Q: The target is a bacterial DUF1330 domain-containing protein: MAIDPQEDAINALLDLPEDQPIILMNLLRFNEGGEKTYEEYVRHCKVHGPRFGVEFVYLGKGGYAMVAEDGQAWDAVWIVRYPNSKQFFALLHDADFKSGFHLRGDSLQEAVLQVTTPWDI

The starting binder is a nanobody: EVQLVESGGGLVQAGGSLRLFCAASGFTFSSYAMAWLRQAPGKRREWVATIANDGDTYYADSVKDRFTISRDNAKNTVSLQMNSLKPEDTAIYFCARSLLPGLAPPGGWYAYWGQGTQVTVSS

The predicted pose of the binder on its target:
Amino acid sequence: MAIDPQEDAINALLDLPEDQPIILMNLLRFNEGGEKTYEEYVRHCKVHGPRFGVEFVYLGKGGYAMVAEDGQAWDAVWIVRYPNSKQFFALLHDADFKSGFHLRGDSLQEAVLQVTTPWDI
Amino acid sequence: EVQLVESGGGLVQAGGSLRLFCAASGFTFSSYAMAWLRQAPGKRREWVATIANDGDTYYADSVKDRFTISRDNAKNTVSLQMNSLKPEDTAIYFCARSLLPGLAPPGGWYAYWGQGTQVTVSS
Repeated sequence: MAIDPQEDAINALLDLPEDQPIILMNLLRFNEGGEKTYEEYVRHCKVHGPRFGVEFVYLGKGGYAMVAEDGQAWDAVWIVRYPNSKQFFALLHDADFKSGFHLRGDSLQEAVLQVTTPWDI
Repeated sequence: EVQLVESGGGLVQAGGSLRLFCAASGFTFSSYAMAWLRQAPGKRREWVATIANDGDTYYADSVKDRFTISRDNAKNTVSLQMNSLKPEDTAIYFCARSLLPGLAPPGGWYAYWGQGTQVTVSS
């Protein structure tokens, strides 16, 4: 079960235009006790993310799935906006942020981490 | 091709020590962060420790002060010294490399692990 990106996904992110905003959609399924651990990770992100231009668009607990196939219901949804891929990776390299990144992995049984970009209609 | 080969596992009584080794090949070893992960029966893999390409180290809370990760860039090896072992440390231990050079988010974004080495801690 996946919780981390593969190399091809990282390379695709690096291929985006330098000034392209990135909206990451997180669909989350927690380990036993993982919801509490993930809350700690969210607080960690809220402390360190803003100096890299990170915006926390929406965090919601998973609800009743009105339309879904088996395995498509999630415990939580977190949507986060990064100004561009450079700032995304700068956050991941930041020493203070890195100290708490393991909380993400510790909390999750399975995840979707999907890159989106704004759709101007 | 990237290869990671773990060794040094075995059976040890609680309170004992073991040292694990990982031999790496097929990439510029000194450019990547390296990690140890473990998998107990019926559980998914969990992060244990990371050593960044610059030598900074990070540990899961459950192993802090008992485990020490180190690297030898001349020999392309990563080691995990495990002291004060507990039955809950019983798992298959895997060596892993970071996805990108220089990228070292502790606890995640690793690839390329081998067969693992079994560590069994009896009470």

Where do they meet?

A: Mainly at target helices bearing Glu7, Ile10, Leu92, His93, Lys98, Phe101 and His102, and a loop bearing Asp4 and Pro5. Numbering is sequential along each chain, not an antibody scheme. All structures and outcomes here are computed, not measured.

Q: In CDR3, binder Trp109 packs against target Asp4, Pro5, Ile10, Phe88, Leu92 and Phe101, and its backbone hydrogen-bonds to Asp4. True or false: p.Trp109Val would outperform the start.

A: False, it is predicted to bind far worse, and no reliable pose emerges. Valine is probably too small to span the largely hydrophobic surface that the indole covers. The start remains the incumbent, the best design so far.

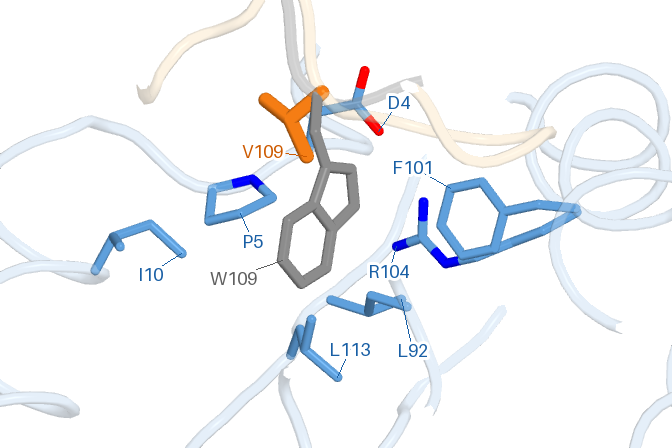
Edit p.Trp109Val on the earlier pose, with the old side chain gray, the new orange, and target residues including Pro5, Ile10 and Phe101 blue. In every panel, a dashed line is a polar contact in that particular model; the text counts only contacts that most of the models share.

Q: Binder Leu103 rests against target Leu92 and His93. Would p.Leu103His disrupt binding?

A: Yes, predicted binding is severely disrupted, leaving the placement uncertain. A polar ring likely substitutes poorly in a leucine-to-leucine contact.

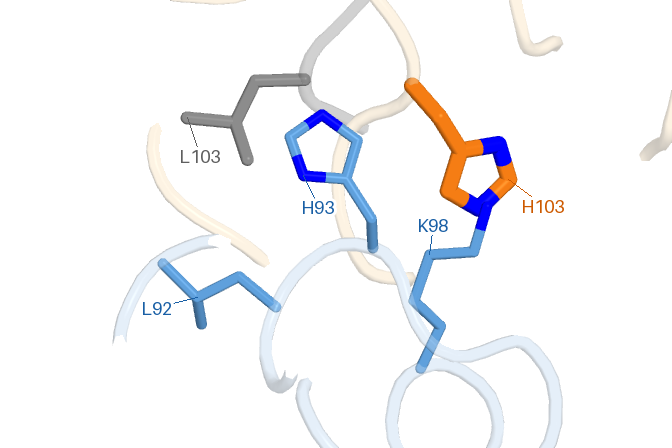
Edit p.Leu103His on the earlier pose, beside target Leu92, His93 and Lys98.

Q: Binder Gly102 makes a backbone hydrogen bond to target His93, while binder Gly107 grazes target His102 and Gly105. Characterise the effect of p.Gly102Ser/p.Gly107Asp.

A: Strongly unfavourable: modelled binding suffers, with no settled pose. The loop may need glycine's small size or backbone freedom, but neither edit can be blamed individually.

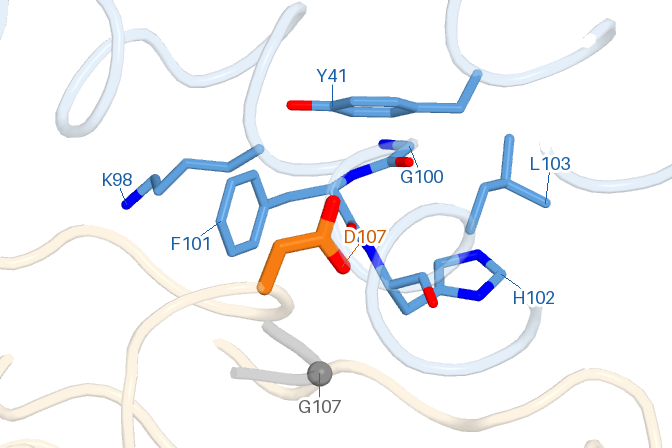
Edit p.Gly107Asp on the earlier pose, near target Lys98, Phe101 and His102.

Q: Binder Ser98 has no lasting target contact, and binder Leu99 touches target Pro5. Assume p.Ser98Gly/p.Leu99Val is introduced. Is binding predicted to drop?

A: No, it is predicted to rise sharply, and this variant becomes the incumbent. Binder Val99 packs against target Glu7 and Ile10 instead, while binder Gly98 makes no steady contact. The shorter, branched valine may fit that helix better, or glycine may let the loop adjust; their contributions are not separated.

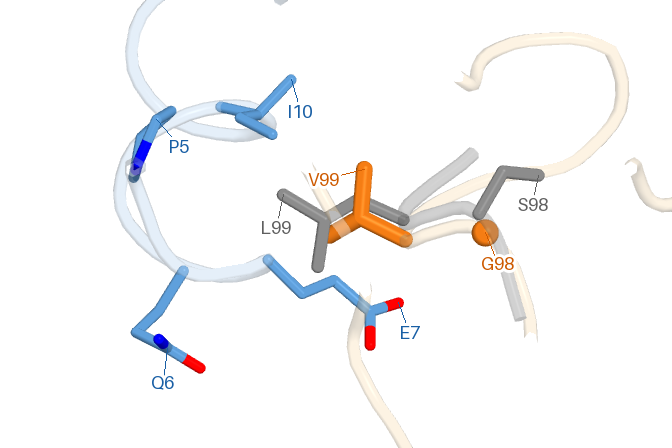
Edits p.Ser98Gly/p.Leu99Val with target Pro5, Gln6, Glu7 and Ile10.

Q: Binder Gly102 still bonds through its backbone to target His93. Is the p.Gly102Val variant a better binder than the incumbent?

A: No, it is predicted to be far poorer and finds no convincing pose. This edit stands alone, suggesting that a side chain here crowds the interface or strains the turn.

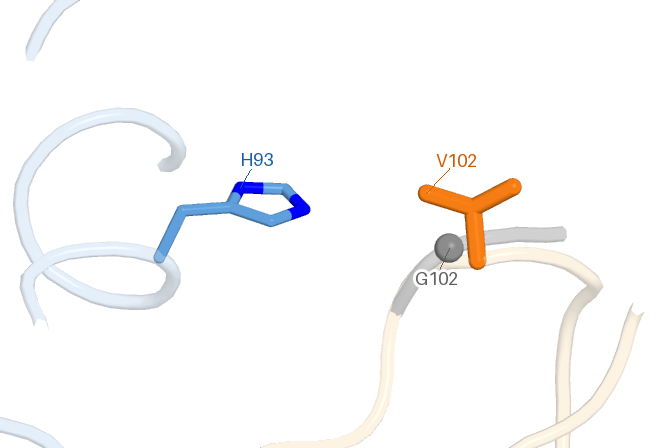
Edit p.Gly102Val beside target His93.

Q: In CDR2, binder Tyr58 lies against target Lys98. True or false: p.Tyr58Asp would outperform the incumbent.

A: False, it is expected to fall far behind. The aspartate holds no steady target contact, despite carrying a charge opposite to lysine's. It is probably too short to replace a ring lying along the lysine's hydrocarbon stem.

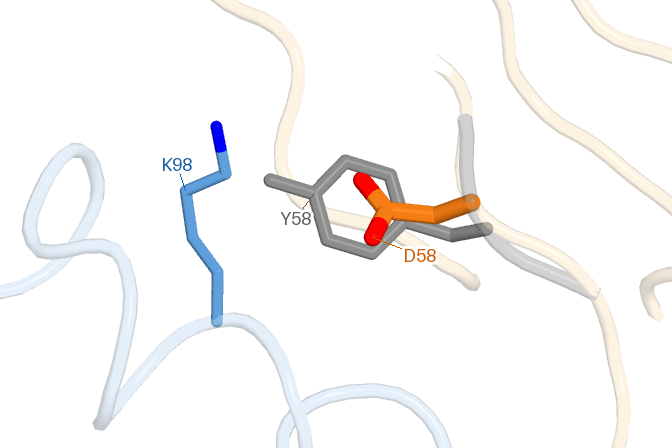
Edit p.Tyr58Asp with target Lys98.

Q: Binder Pro105 touches target Phe101. Binder Pro106 touches target Lys98 and shares a backbone-to-backbone hydrogen bond with target His102. Would p.Pro105Leu/p.Pro106Lys disrupt binding?

A: Yes, predicted binding weakens, so the incumbent stays. The leucine adds target Leu92, and the lysine adds packing with target Ser99 and His102 and a hydrogen bond to the Ser99 backbone. Binder Arg97 gains a salt bridge to target Glu7, but binder Leu100 and Leu103 change their packing, and binder Trp109 loses its bond to target Asp4. The loop may be shifting at a cost that the new contacts cannot repay.

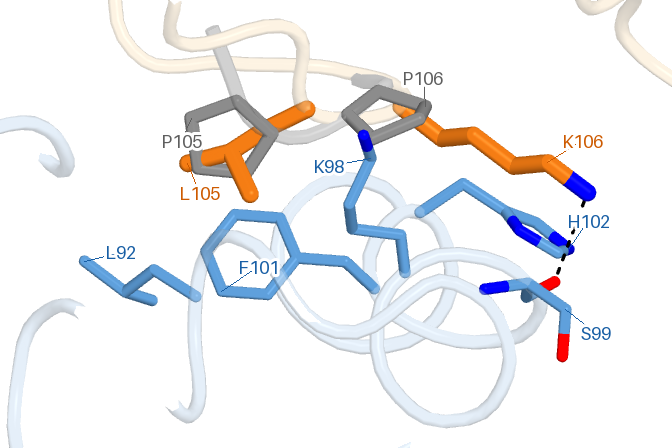
Edits p.Pro105Leu/p.Pro106Lys with target Leu92, Lys98, Ser99, Phe101 and His102.

Q: Binder Ala52, in CDR2, makes no persistent target contact. Characterise the effect of p.Ala52Gly.

A: Favourable: computed binding improves, and the edit is carried forward. The glycine has no steady contact either, though binder Tyr58 now reaches target Ser99. The effect is presumably indirect, and the contacts do not fully explain it.

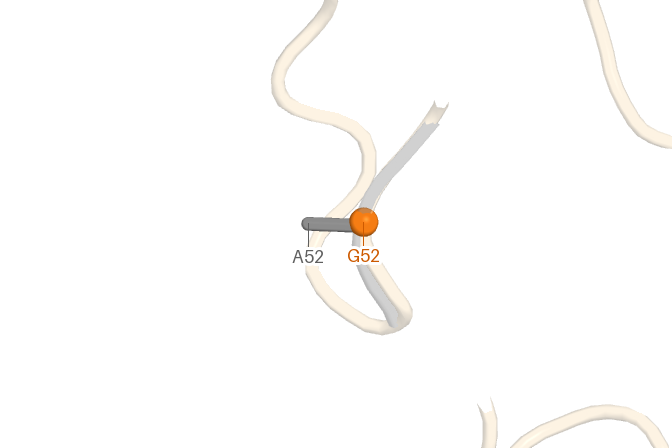
Edit p.Ala52Gly, with no target residue near enough to draw.

Q: Binder Gly108 only brushes target Asp4 and Phe101, while binder Trp109 covers the patch around target Ile10 and Phe101. With p.Gly108Tyr/p.Trp109Tyr, is binding predicted to drop?

A: Yes, steeply, and no dependable pose remains. The first tyrosine may crowd the loop, and the second may cover less than the indole; either could be responsible.

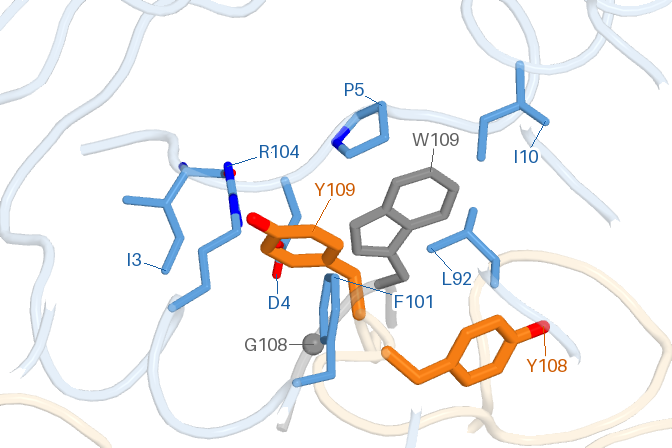
Edits p.Gly108Tyr/p.Trp109Tyr on the earlier pose, near target Asp4, Pro5, Ile10 and Phe101.

Q: Binder Pro106 meets target Lys98 and His102, and binder Trp109 occupies its hydrophobic patch. Does p.Pro106Val/p.Trp109Asp make a better binder than the incumbent?

A: No, a far poorer one by prediction, with its position unresolved. Burying a carboxylate among nonpolar side chains is probably costly, and losing the proline may add to that.

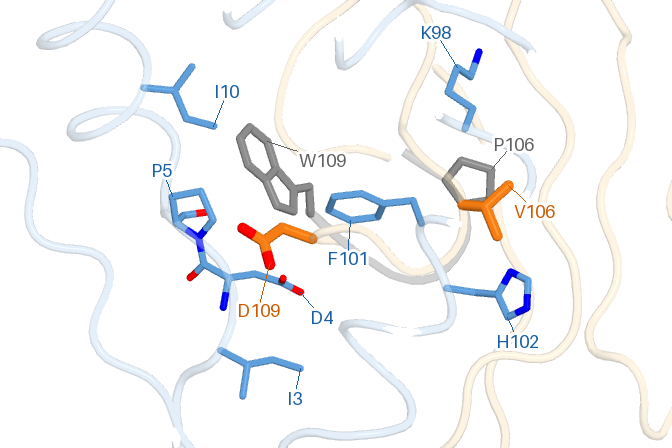
Edits p.Pro106Val/p.Trp109Asp on the earlier pose, near target Asp4, Ile10, Lys98 and Phe101.

Q: Take binder Pro106 alone, against target Lys98 and His102. True or false: p.Pro106His would outperform the incumbent.

A: False, its modelled binding is far worse, with no clear docking position. Proline's compact ring restricts the backbone and may hold the loop in the shape this surface needs.

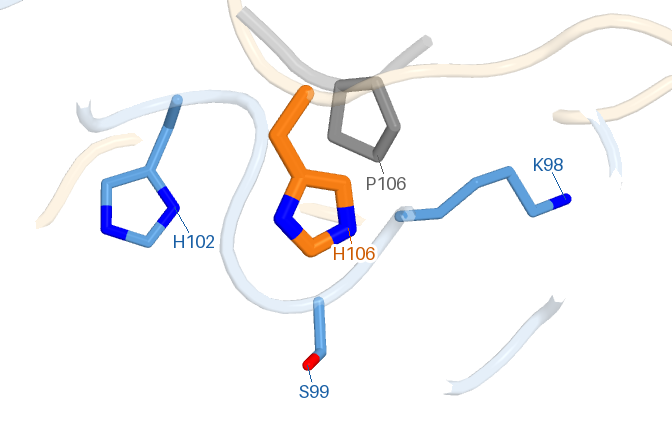
Edit p.Pro106His with target Lys98, Ser99 and His102.

Q: Binder Gly102 bonds to target His93, and binder Leu103 now sits against target Phe89 and Leu92. Would p.Gly102Gln/p.Leu103Asn disrupt binding?

A: Yes, predicted binding falls greatly, and the pose is uncertain. That fits the earlier single edits: the loop seems to need glycine followed by a hydrophobic side chain.

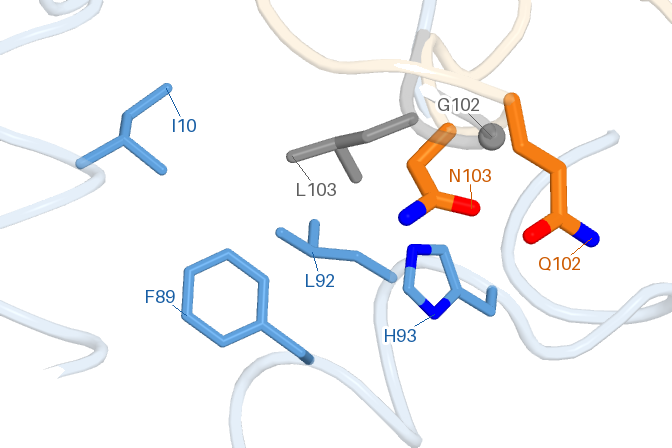
Edits p.Gly102Gln/p.Leu103Asn with target Ile10, Phe89, Leu92 and His93.

Q: Binder Pro105 contacts target Phe101. Characterise the effect of p.Pro105Leu alone.

A: Favourable: predicted binding improves, giving a new incumbent. The leucine touches both target Leu92 and Phe101, probably filling the hydrophobic surface more fully. Binder Leu103 trades target Phe89 for His93, and binder Tyr58 leaves target Ser99. This points to p.Pro106Lys as the liability in the earlier pair, although that variant also lacks p.Ala52Gly.

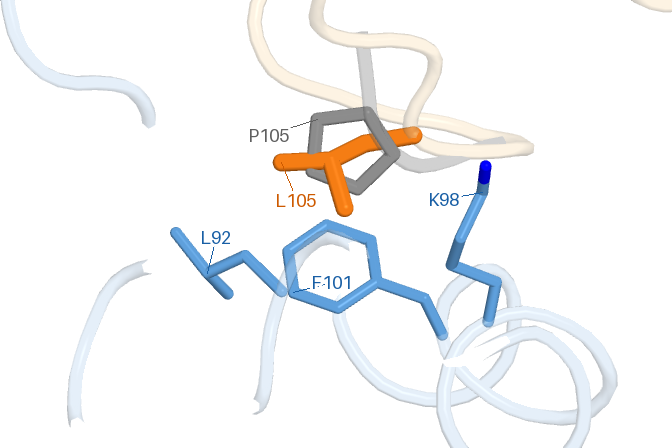
Edit p.Pro105Leu with target Leu92, Lys98 and Phe101.

Q: Binder Val99 touches target Glu7 and Ile10, and binder Pro106 engages target Lys98 and His102. Assume p.Val99Asn/p.Pro106Asn is introduced. Is binding predicted to drop?

A: Yes, by a large margin. The asparagines hydrogen-bond to the backbones of target Pro5 and Lys98, respectively, and the bond to target His102 survives, but both positions lose their packing. Hydrogen bonds from binder Arg44 to target Asn31 and from binder Trp109 to target Asp4 also go. The new polar contacts apparently cannot replace the nonpolar fit.

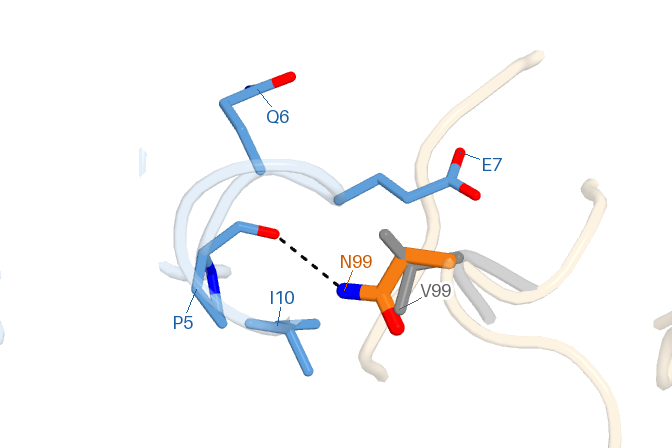
Edit p.Val99Asn with target Pro5, Gln6, Glu7 and Ile10.

Q: Binder Ala104 hydrogen-bonds through its backbone to target Lys98. Is the p.Ala104Trp variant the better binder?

A: No, it is predicted to be poorer. Tryptophan keeps the bond and adds packing against that lysine, while binder Leu103 moves from target His93 to Phe89. The bulk may displace the loop, but the contacts give no clear explanation.

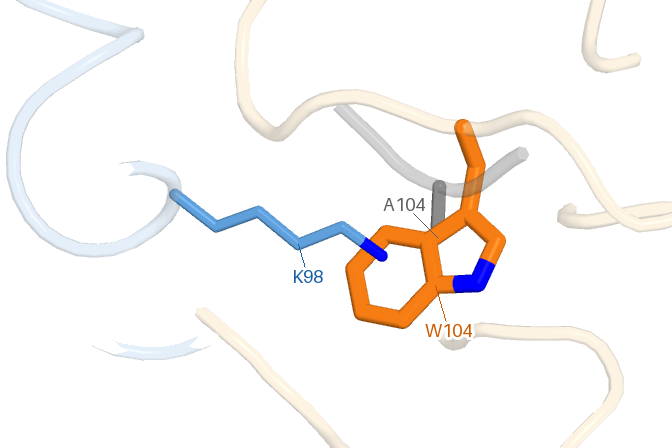
Edit p.Ala104Trp beside target Lys98.

Q: Which design ranks best overall?

A: The one carrying p.Ala52Gly/p.Ser98Gly/p.Leu99Val/p.Pro105Leu, which has a confidently modelled interface and is predicted to bind far better than the start: EVQLVESGGGLVQAGGSLRLFCAASGFTFSSYAMAWLRQAPGKRREWVATIGNDGDTYYADSVKDRFTISRDNAKNTVSLQMNSLKPEDTAIYFCARGVLPGLALPGGWYAYWGQGTQVTVSS

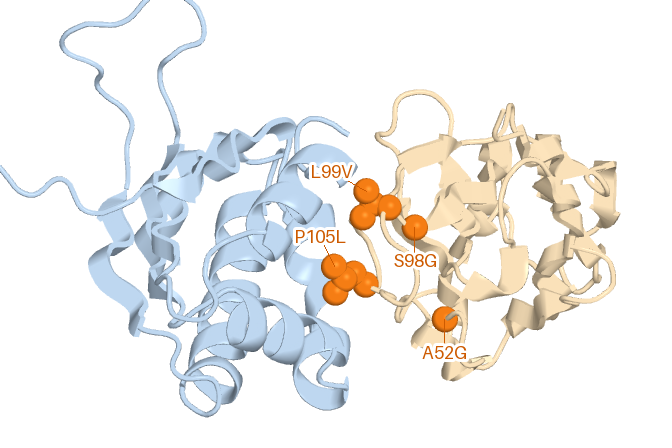
The whole final complex, with the target pale blue, the binder pale orange, and side chains differing from the start as orange spheres.

Q: What does this target want from a binder?

A: The predictions favour a hydrophobic CDR3. Binder Trp109 covers the patch around target Pro5, Ile10, Phe88, Leu92 and Phe101. Binder Leu103 and Leu105 share target Leu92, and binder Val99, favoured together with Gly98, meets target Glu7 and Ile10.

They also favour the binder's Gly102, a small Ala104 and Pro106, whose backbones bond to target His93, Lys98 and His102, respectively. In CDR2, they prefer Gly52 and Tyr58, which in the final design hydrogen-bonds to target Lys98. The binder's framework Arg44 contacts target Asn31 and Leu108, and its Trp47 contacts target His102, though no variant tests either.

The predictions argue against shrinking the CDR3 tryptophan, putting polar residues at the packing positions, or adding bulk at binder positions 102, 104 and 106. Extra contacts alone do not ensure better predicted binding.